Q: The target is a T9SS type A sorting domain-containing protein from Nitrosopumilales, possibly one domain of it.
Target sequence: MRSRSAVIEAQFDNDKLILSGAVYKTLSFSEDLFIDIFDQRGNLVNEVALKDGASGHFSKVISQPFSPGVYVAQLEYHDLIVTDFFSVN
The starting binder is a nanobody, numbered sequentially along its chain: QVQLQESGGGLVQAGGSLRLSCAASGSTLSDYTTGWYRQAPGKEREFVAGIFVIGITLYADSVKGRFTISRDNDTVYLQMNSLKPEDTAVYYCAANEDKNDLTASDMDYWGQGTQVTVSS

This is the structural model for those sequences.
Amino acid sequence: MRSRSAVIEAQFDNDKLILSGAVYKTLSFSEDLFIDIFDQRGNLVNEVALKDGASGHFSKVISQPFSPGVYVAQLEYHDLIVTDFFSVN
Amino acid sequence: QVQLQESGGGLVQAGGSLRLSCAASGSTLSDYTTGWYRQAPGKEREFVAGIFVIGITLYADSVKGRFTISRDNDTVYLQMNSLKPEDTAVYYCAANEDKNDLTASDMDYWGQGTQVTVSS
């Protein structure tokens, strides 16, 4: 397994979405990074800002209603594209 | 391990269409997260489109609405419509054992590339 440039984990439990992970790749300039939450049809349902450009580890808790289904949490910045999937029952 | 072969590139006039194919030997692409990437001379390789094992697709903003990634059991396709000269590049298919990572530098397997040239 090759080394990752970043990792994101999405867990949905007790009506809360927990987003955690790390960015290992050096980013050019400090800009806010965003984690986008998409539904299975590709519609953006939320966007979460990572303060200070997300260099290093992060953890965010999102309390919002989600319809049942499969979702994608995506961290994208230039060539960096990492995701995780979570299910709401 | 897995060898990837792109096909379908060529010369096309602006506004035209091409369909790229990516086939694997030694395994099936349905078990991998697969992406299309492109590199023009003097530019960094960039993500174009990806398809996850679960079938969800992602697109670069520059190609949304024009390109469609799809998968038949063992083959991944890129339908490219409304081509522009800016789409001129070598297009690469890549696959990742990591089901969640489409970062170009993290992809496990790469094809040799197929040239797409869009004339004005």
The structures are computed models, and every gain, loss or tie in binding reported here is a computational estimate, not a measurement.
The first mutant changes two CDR2 residues of this starting reference, F52G and L58I. F52 packs on target T83 and F85, and L58 packs on target Q74. What happens to binding of the target when the binder carries both?

A: Binding is predicted to deteriorate, so the reference stays. The mutant's interface isn't modelled reliably enough to list new contacts. Glycine has no side chain to replace the phenylalanine's packing, which may contribute, but the two changes are not separated.

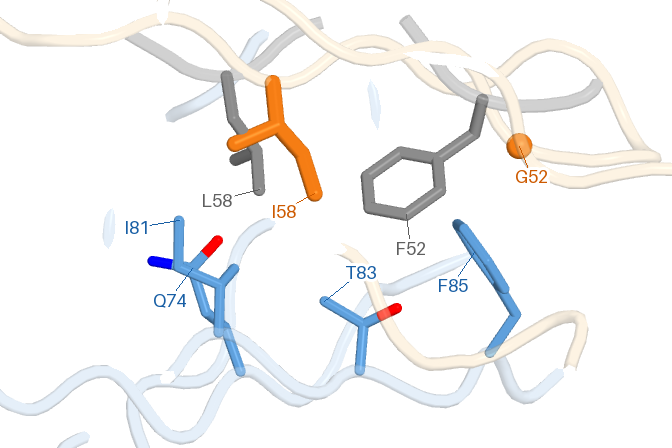
Close-up of F52G and L58I near target Q74, I81, T83 and F85, with the old side chains gray, the new ones orange and the target's residues blue. Here and below, any dashes link polar atoms that lie close in one sampled model; the discussion ignores those that don't recur across predictions.

Q: Next come L58Y in CDR2 with A104P and S105A in CDR3. L58 packs on Q74, A104 only grazes D79, and S105 makes slight contact with S5 and K25. Hypothetically, would this make the binder worse at binding the target or better?

A: Better, by prediction, and all three changes carry forward. Y58 now hydrogen-bonds to Q74 and packs on both Q74 and I81. P104 still only grazes D79, and A105 has no lasting contact. Tyrosine's added ring and hydroxyl plausibly help, though the trio is not separated.

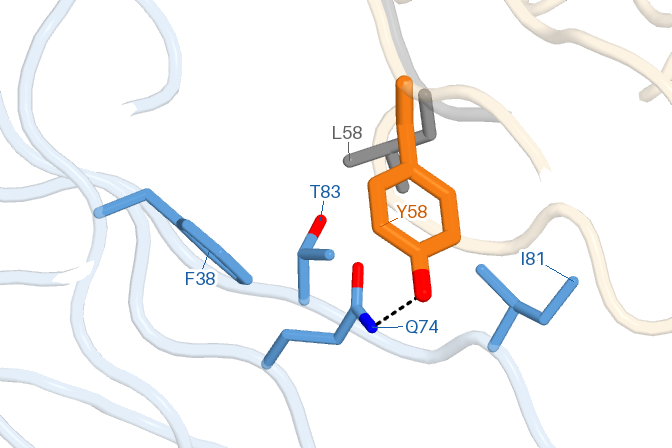
Close-up of L58Y with target F38, Q74, I81 and T83.

Q: The third mutant combines F52V, N100I and D108L. F52 packs on T83 and F85. In CDR3, N100 packs on the same pair and forms backbone hydrogen bonds with T83, while D108 makes a salt bridge with target R2. Does this leave binding unchanged?

A: No, predicted binding goes down sharply, and the reference stands. The new contacts can't be read from an uncertain model. Leucine has no charge with which to keep the salt bridge, one possible cause among three changes.

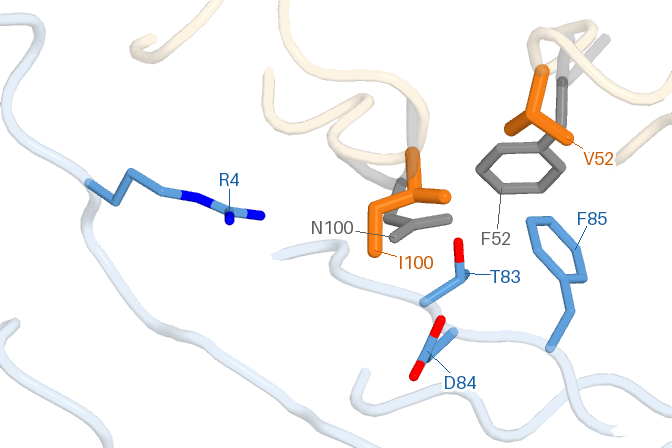
Close-up of N100I and F52V with target R4, T83, D84 and F85.

Q: Now Y58H, N100H and T103I together. Y58 bonds to Q74 and packs on Q74 and I81; N100 has its T83 and F85 contacts. T103, in CDR3, packs on L80, pairs with I81 through the backbone, and hydrogen-bonds to I81's backbone through its side chain. With respect to the target, is this mutant predicted to improve on the reference?

A: No, it is a large step backward in the predictions, and nothing carries forward. The altered interface has no dependable model. Isoleucine lacks the hydroxyl that T103 uses, which may matter, but the blame can't be divided here.

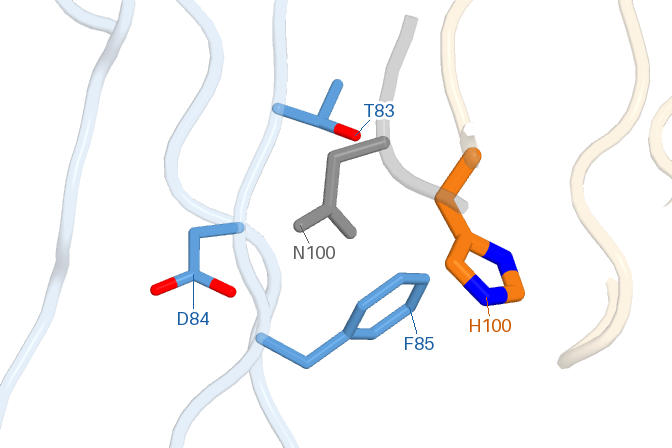
Close-up of N100H with target T83, D84 and F85.

Q: What happens to binding when the binder carries D106Y and D108E, both in CDR3? D106 packs on R4 and hydrogen-bonds to S5's side chain and backbone; D108 has the salt bridge with R2.

A: Binding is predicted to deteriorate greatly, leaving the reference in place. Where the new side chains settle is unclear. Tyrosine removes a negative charge beside R4, and glutamate keeps its charge on a longer side chain. The first difference may count for more, but the pair is untested separately.

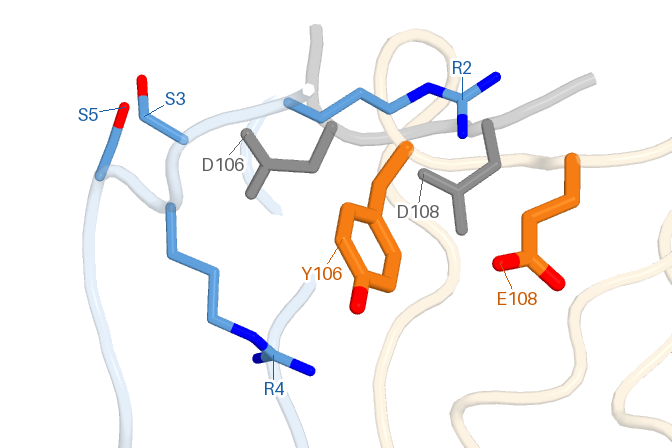
Close-up of D106Y and D108E with target R2, S3, R4 and S5.

Q: Hypothetically, would I54D with T103L make this binder worse or better? I54, in CDR2, packs on F85, and T103 has its L80 packing and I81 hydrogen bonds.

A: Much worse, according to the predictions; the reference is unchanged. No reliable contacts are available for either new residue. Each change reverses the local polarity: a charge faces the F85 ring, and a greasy side chain replaces a hydroxyl. Either could be costly.

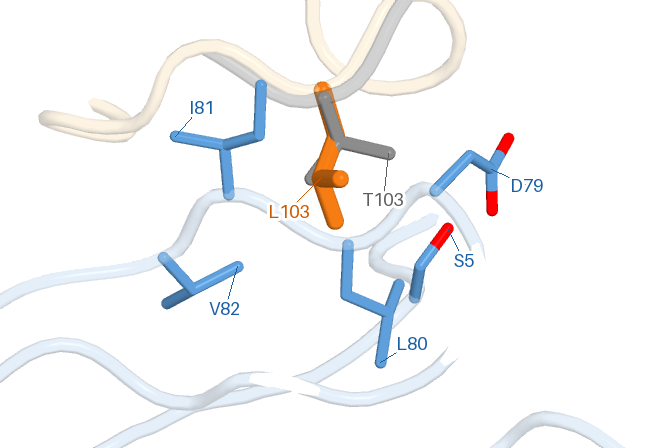
Close-up of T103L, laid onto the earlier design's pose, with target S5, D79, L80, I81 and V82.

Q: Does the triple change I54Y, Y58F and L102I leave binding unchanged? I54 packs on F85, and Y58 bonds to Q74 and packs on Q74 and I81. L102, in CDR3, packs on I81 and pairs with it through the backbone.

A: No, predicted binding goes down by a large margin, and the reference holds. The model doesn't settle the new contacts. Phenylalanine keeps the ring at 58 but can't make tyrosine's hydrogen bond, a possible part of the loss.

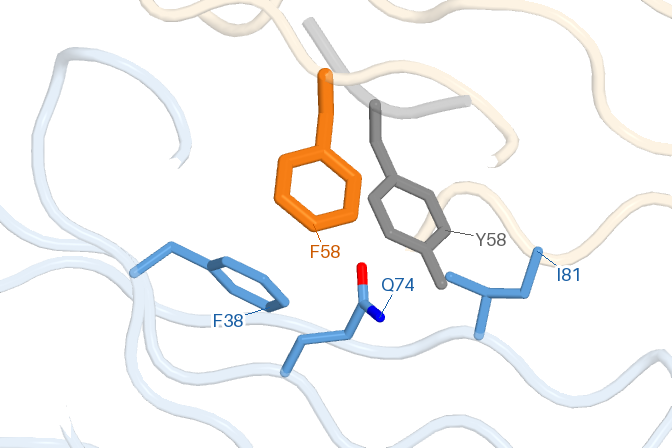
Close-up of Y58F with target F38, Q74 and I81.

Q: L102F is a single change at the residue that packs on I81 and shares backbone hydrogen bonds with it. Is this mutant predicted to be an improvement on the reference?

A: No, it is predicted to be a step backward, so L102 remains. Its new contacts are unresolved. Phenylalanine is also hydrophobic, so its bulkier, flatter ring may simply fit less well against I81.

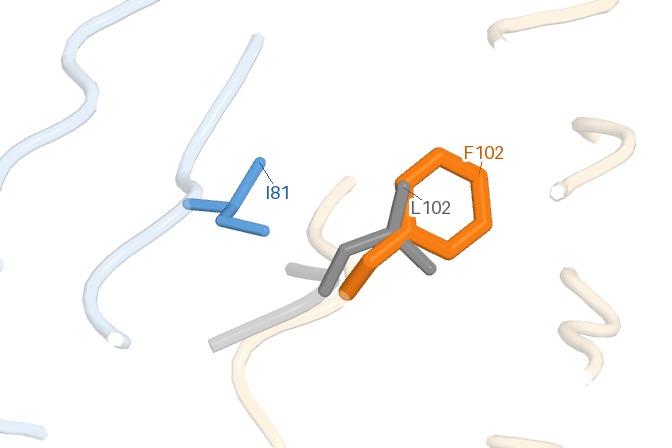
Close-up of L102F with target I81.

Q: What happens to binding with Y58G alone? It removes the side chain that bonds to Q74 and packs on Q74 and I81.

A: Binding is predicted to deteriorate greatly, and Y58 stays. No trustworthy placement exists for the mutant, but glycine has no side chain to supply either the hydrogen bond or the packing, which probably explains much of the drop.

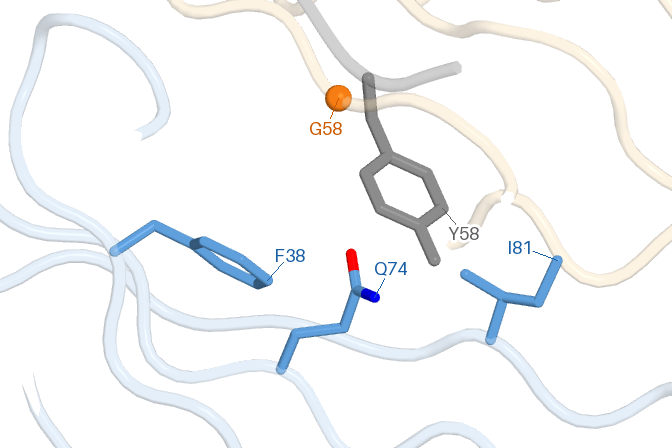
Close-up of Y58G with target F38, Q74 and I81.

Q: Hypothetically, would T103M alone make the binder worse or better? T103 packs on L80, and its side chain hydrogen-bonds to I81's backbone alongside the backbone pairing.

A: Much worse, in the predictions, so T103 stays. The mutant's contacts remain uncertain. Methionine is longer and has no hydroxyl, so it probably gives up the side-chain hydrogen bond to I81.

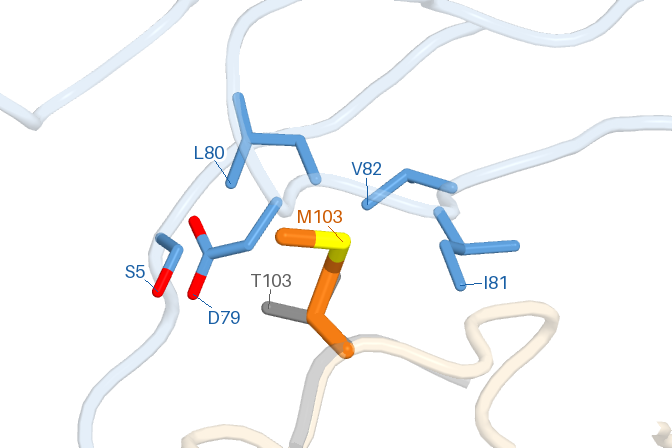
Close-up of T103M, laid onto the earlier design's pose, with target S5, D79, L80, I81 and V82.

Q: Does combining E97D, L102W and T103H leave binding unchanged? E97, in CDR3, has no lasting target contact; L102 and T103 have their I81 hydrogen bonds and their packing on I81 and L80 respectively.

A: No, predicted binding drops steeply, and the reference persists. The model can't place the replacements with confidence. Tryptophan and histidine are both larger than what they replace, so crowding is a plausible cause, though the changes came together.

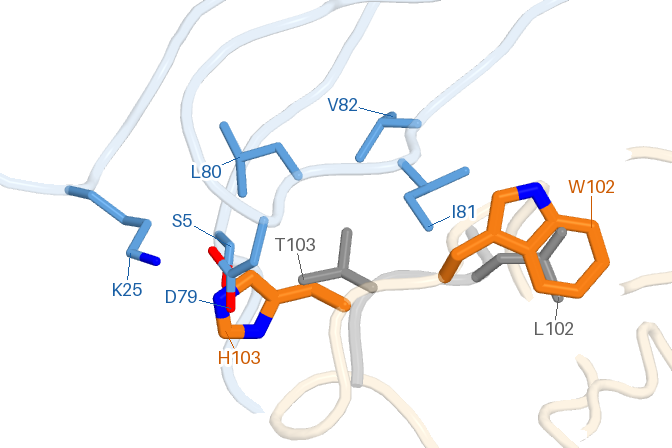
Close-up of T103H and L102W, laid onto the earlier design's pose, with target S5, K25, D79, L80, I81 and V82.

Q: Now F52I, L102V and T103S. F52 packs on T83 and F85, L102 on I81, and T103 on L80, with both CDR3 residues hydrogen-bonded to I81. Is this mutant predicted to improve on the reference?

A: No, it is predicted to be a large step backward; none of it is kept. The new contacts are not defined. Serine retains a hydroxyl, so loss of that group can't be the explanation. All three side chains are smaller, and reduced packing may be.

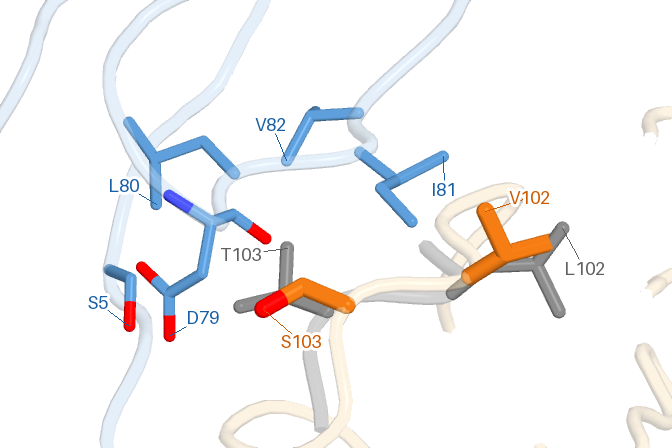
Close-up of T103S and L102V, laid onto the earlier design's pose, with target S5, D79, L80, I81 and V82.

Q: What happens to binding with N100S alone? N100 packs on T83 and F85 and makes backbone hydrogen bonds to T83.

A: Binding is predicted to deteriorate greatly, and N100 stays. Its replacement has no well-defined model. Serine is smaller and may pack less well, but backbone hydrogen bonds could in principle survive, so the size of the drop isn't fully explained.

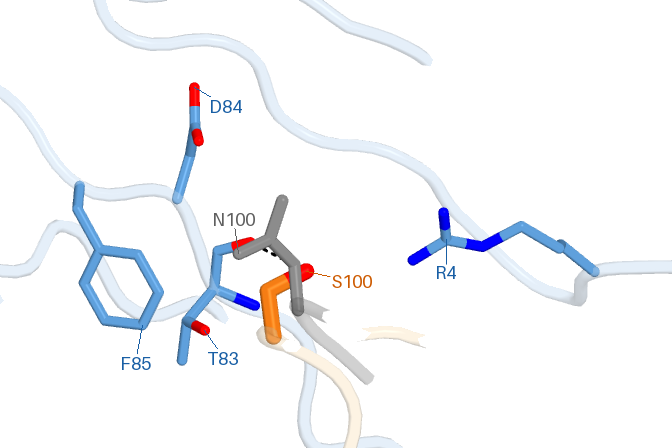
Close-up of N100S with target R4, T83, D84 and F85.

Q: Hypothetically, would Y58R with N96D make the binder worse or better? Y58 bonds to Q74 and packs on Q74 and I81; N96, in CDR3, has no lasting target contact.

A: Worse, by prediction, and the reference stays. R58 keeps a hydrogen bond to Q74 and packs on F38, while D96 still touches nothing steadily. P104 gains packing on D79, but D106 loses its hydrogen bonds to S5, which may contribute to the decline.

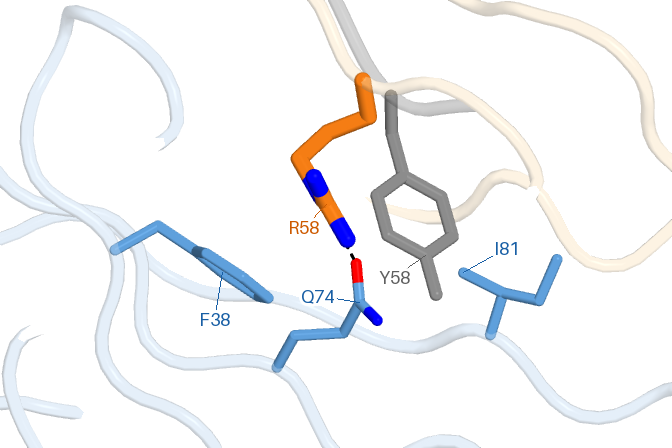
Close-up of Y58R with target F38, Q74 and I81.

Q: Does Y58H, this time alone, leave binding unchanged? Tyrosine's contacts are the Q74 hydrogen bond and packing on Q74 and I81.

A: Yes, roughly unchanged in the predictions, so the reference keeps Y58. H58 hydrogen-bonds to Q74 and E76, while D101 packs on V82 and P104 on D79. Histidine's polar ring probably offsets the lost I81 packing.

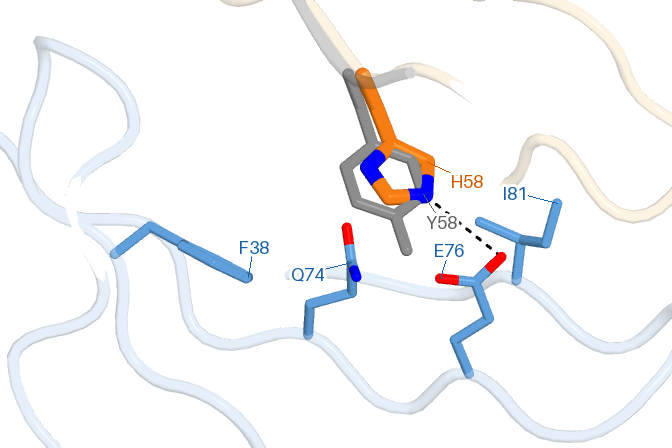
Close-up of Y58H with target F38, Q74, E76 and I81.

Q: F52Y adds a hydroxyl to the ring that packs on T83 and F85. Is this mutant predicted to be an improvement on the reference?

A: Yes, it is a predicted improvement, and Y52 joins the reference. It packs on V72, T83 and F85 and hydrogen-bonds to Q74. Y58 shifts its hydrogen bond from Q74 to E76, and N100 gains a side-chain bond to T83. I56 loses packing on F85. Keeping the ring while adding a polar group likely helps.

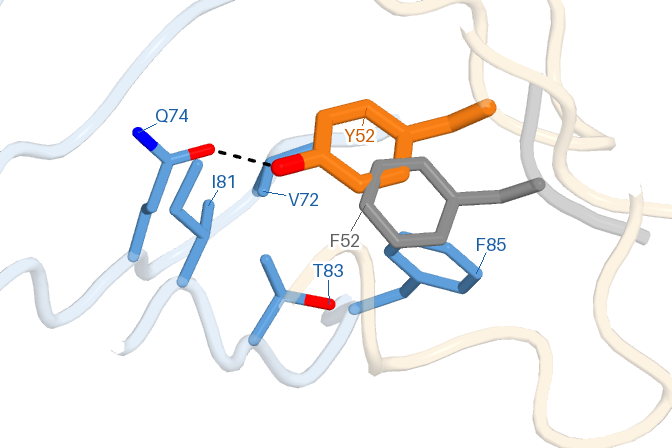
Close-up of F52Y with target V72, Q74, I81, T83 and F85.

Q: What happens to binding with Y58L, L102F and D106A? Y58 now bonds to E76 and packs on F38, Q74 and E76; L102 has its I81 contacts; D106 is only marginally near R2, S3 and R4.

A: Binding is predicted to deteriorate greatly, and the reference stands. L58 makes only slight contact with Q74, I81 and T83, and A106 has none that lasts. F102 keeps the I81 contacts. Y52 trades its Q74 bond for one to T83, and N100 loses its side-chain bond there. Leucine can't hydrogen-bond to E76, a likely part of the loss.

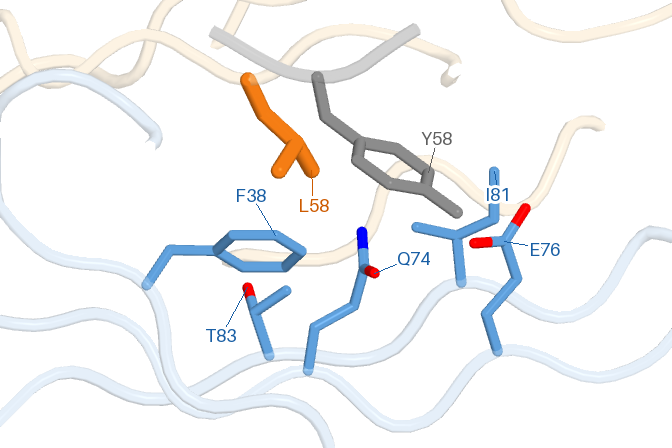
Close-up of Y58L with target F38, Q74, E76, I81 and T83.

Q: Hypothetically, would I56M with A105S make the binder worse or better? I56, in CDR2, packs on D39, Q40 and V72; A105, in CDR3, has a backbone hydrogen bond to R2.

A: Better, by prediction, and both changes are adopted. M56 packs on F38, Q40, G42 and V72, and I54 gains a backbone hydrogen bond to Q40. S105 lies only marginally near D79. Methionine's longer, flexible side chain may reach more of the surface, though the pair isn't separated.

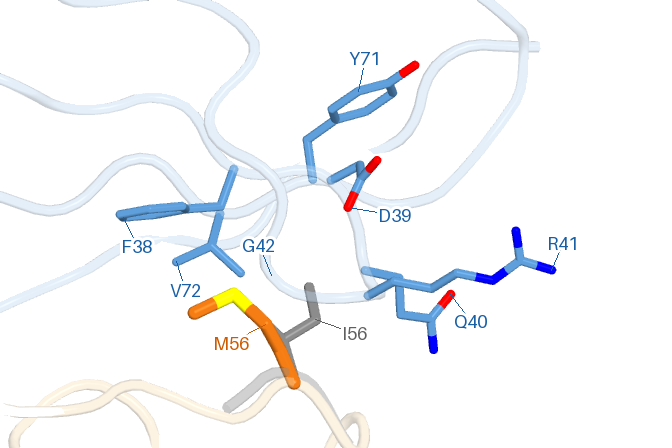
Close-up of I56M with target F38, D39, Q40, R41, G42, Y71 and V72.

Q: Which design is best overall?

A: This last mutant, predicted to bind far better than the start. It differs by F52Y, I56M, L58Y and A104P, with position 105 back to serine. Its modelled interface carries moderate confidence.
Final sequence: QVQLQESGGGLVQAGGSLRLSCAASGSTLSDYTTGWYRQAPGKEREFVAGIYVIGMTYYADSVKGRFTISRDNDTVYLQMNSLKPEDTAVYYCAANEDKNDLTPSDMDYWGQGTQVTVSS

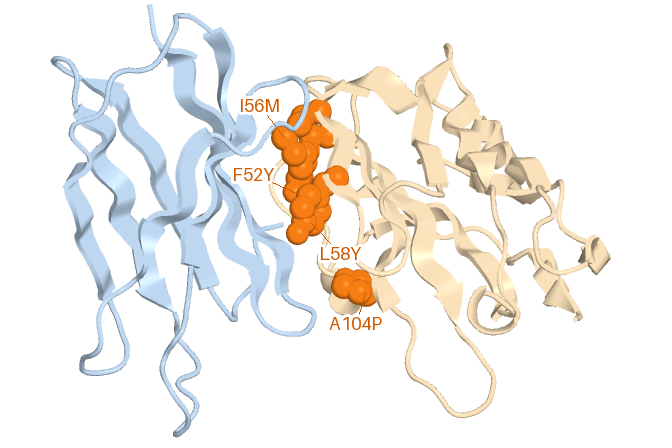
The whole final complex, with the target pale blue, the binder pale orange and the side chains that differ from the start as orange spheres.

Q: What does this target want from a binder?

A: The predictions favor a CDR2 that pairs aromatic or hydrophobic surface with well-placed polar groups. Position 52 wants tyrosine, to pack on T83 and F85 and bond to Q74. Position 58 wants a polar ring: tyrosine, with histidine about equal, serves Q74 and E76, while glycine fails alone. Isoleucine at 54 suits F85, and methionine at 56 suits F38 and V72, though neither position was tested alone.

In CDR3, the predictions favor leaving N100, L102 and T103 alone. They line up along T83, I81 and L80, largely through backbone hydrogen bonds, and N100S, L102F and T103M each lose predicted binding unaided. Avoid extra bulk at 102, and loss of the hydroxyl at 103. Acidic residues at 106 and 108 look worth keeping near R2 and R4, but that rests only on combined changes.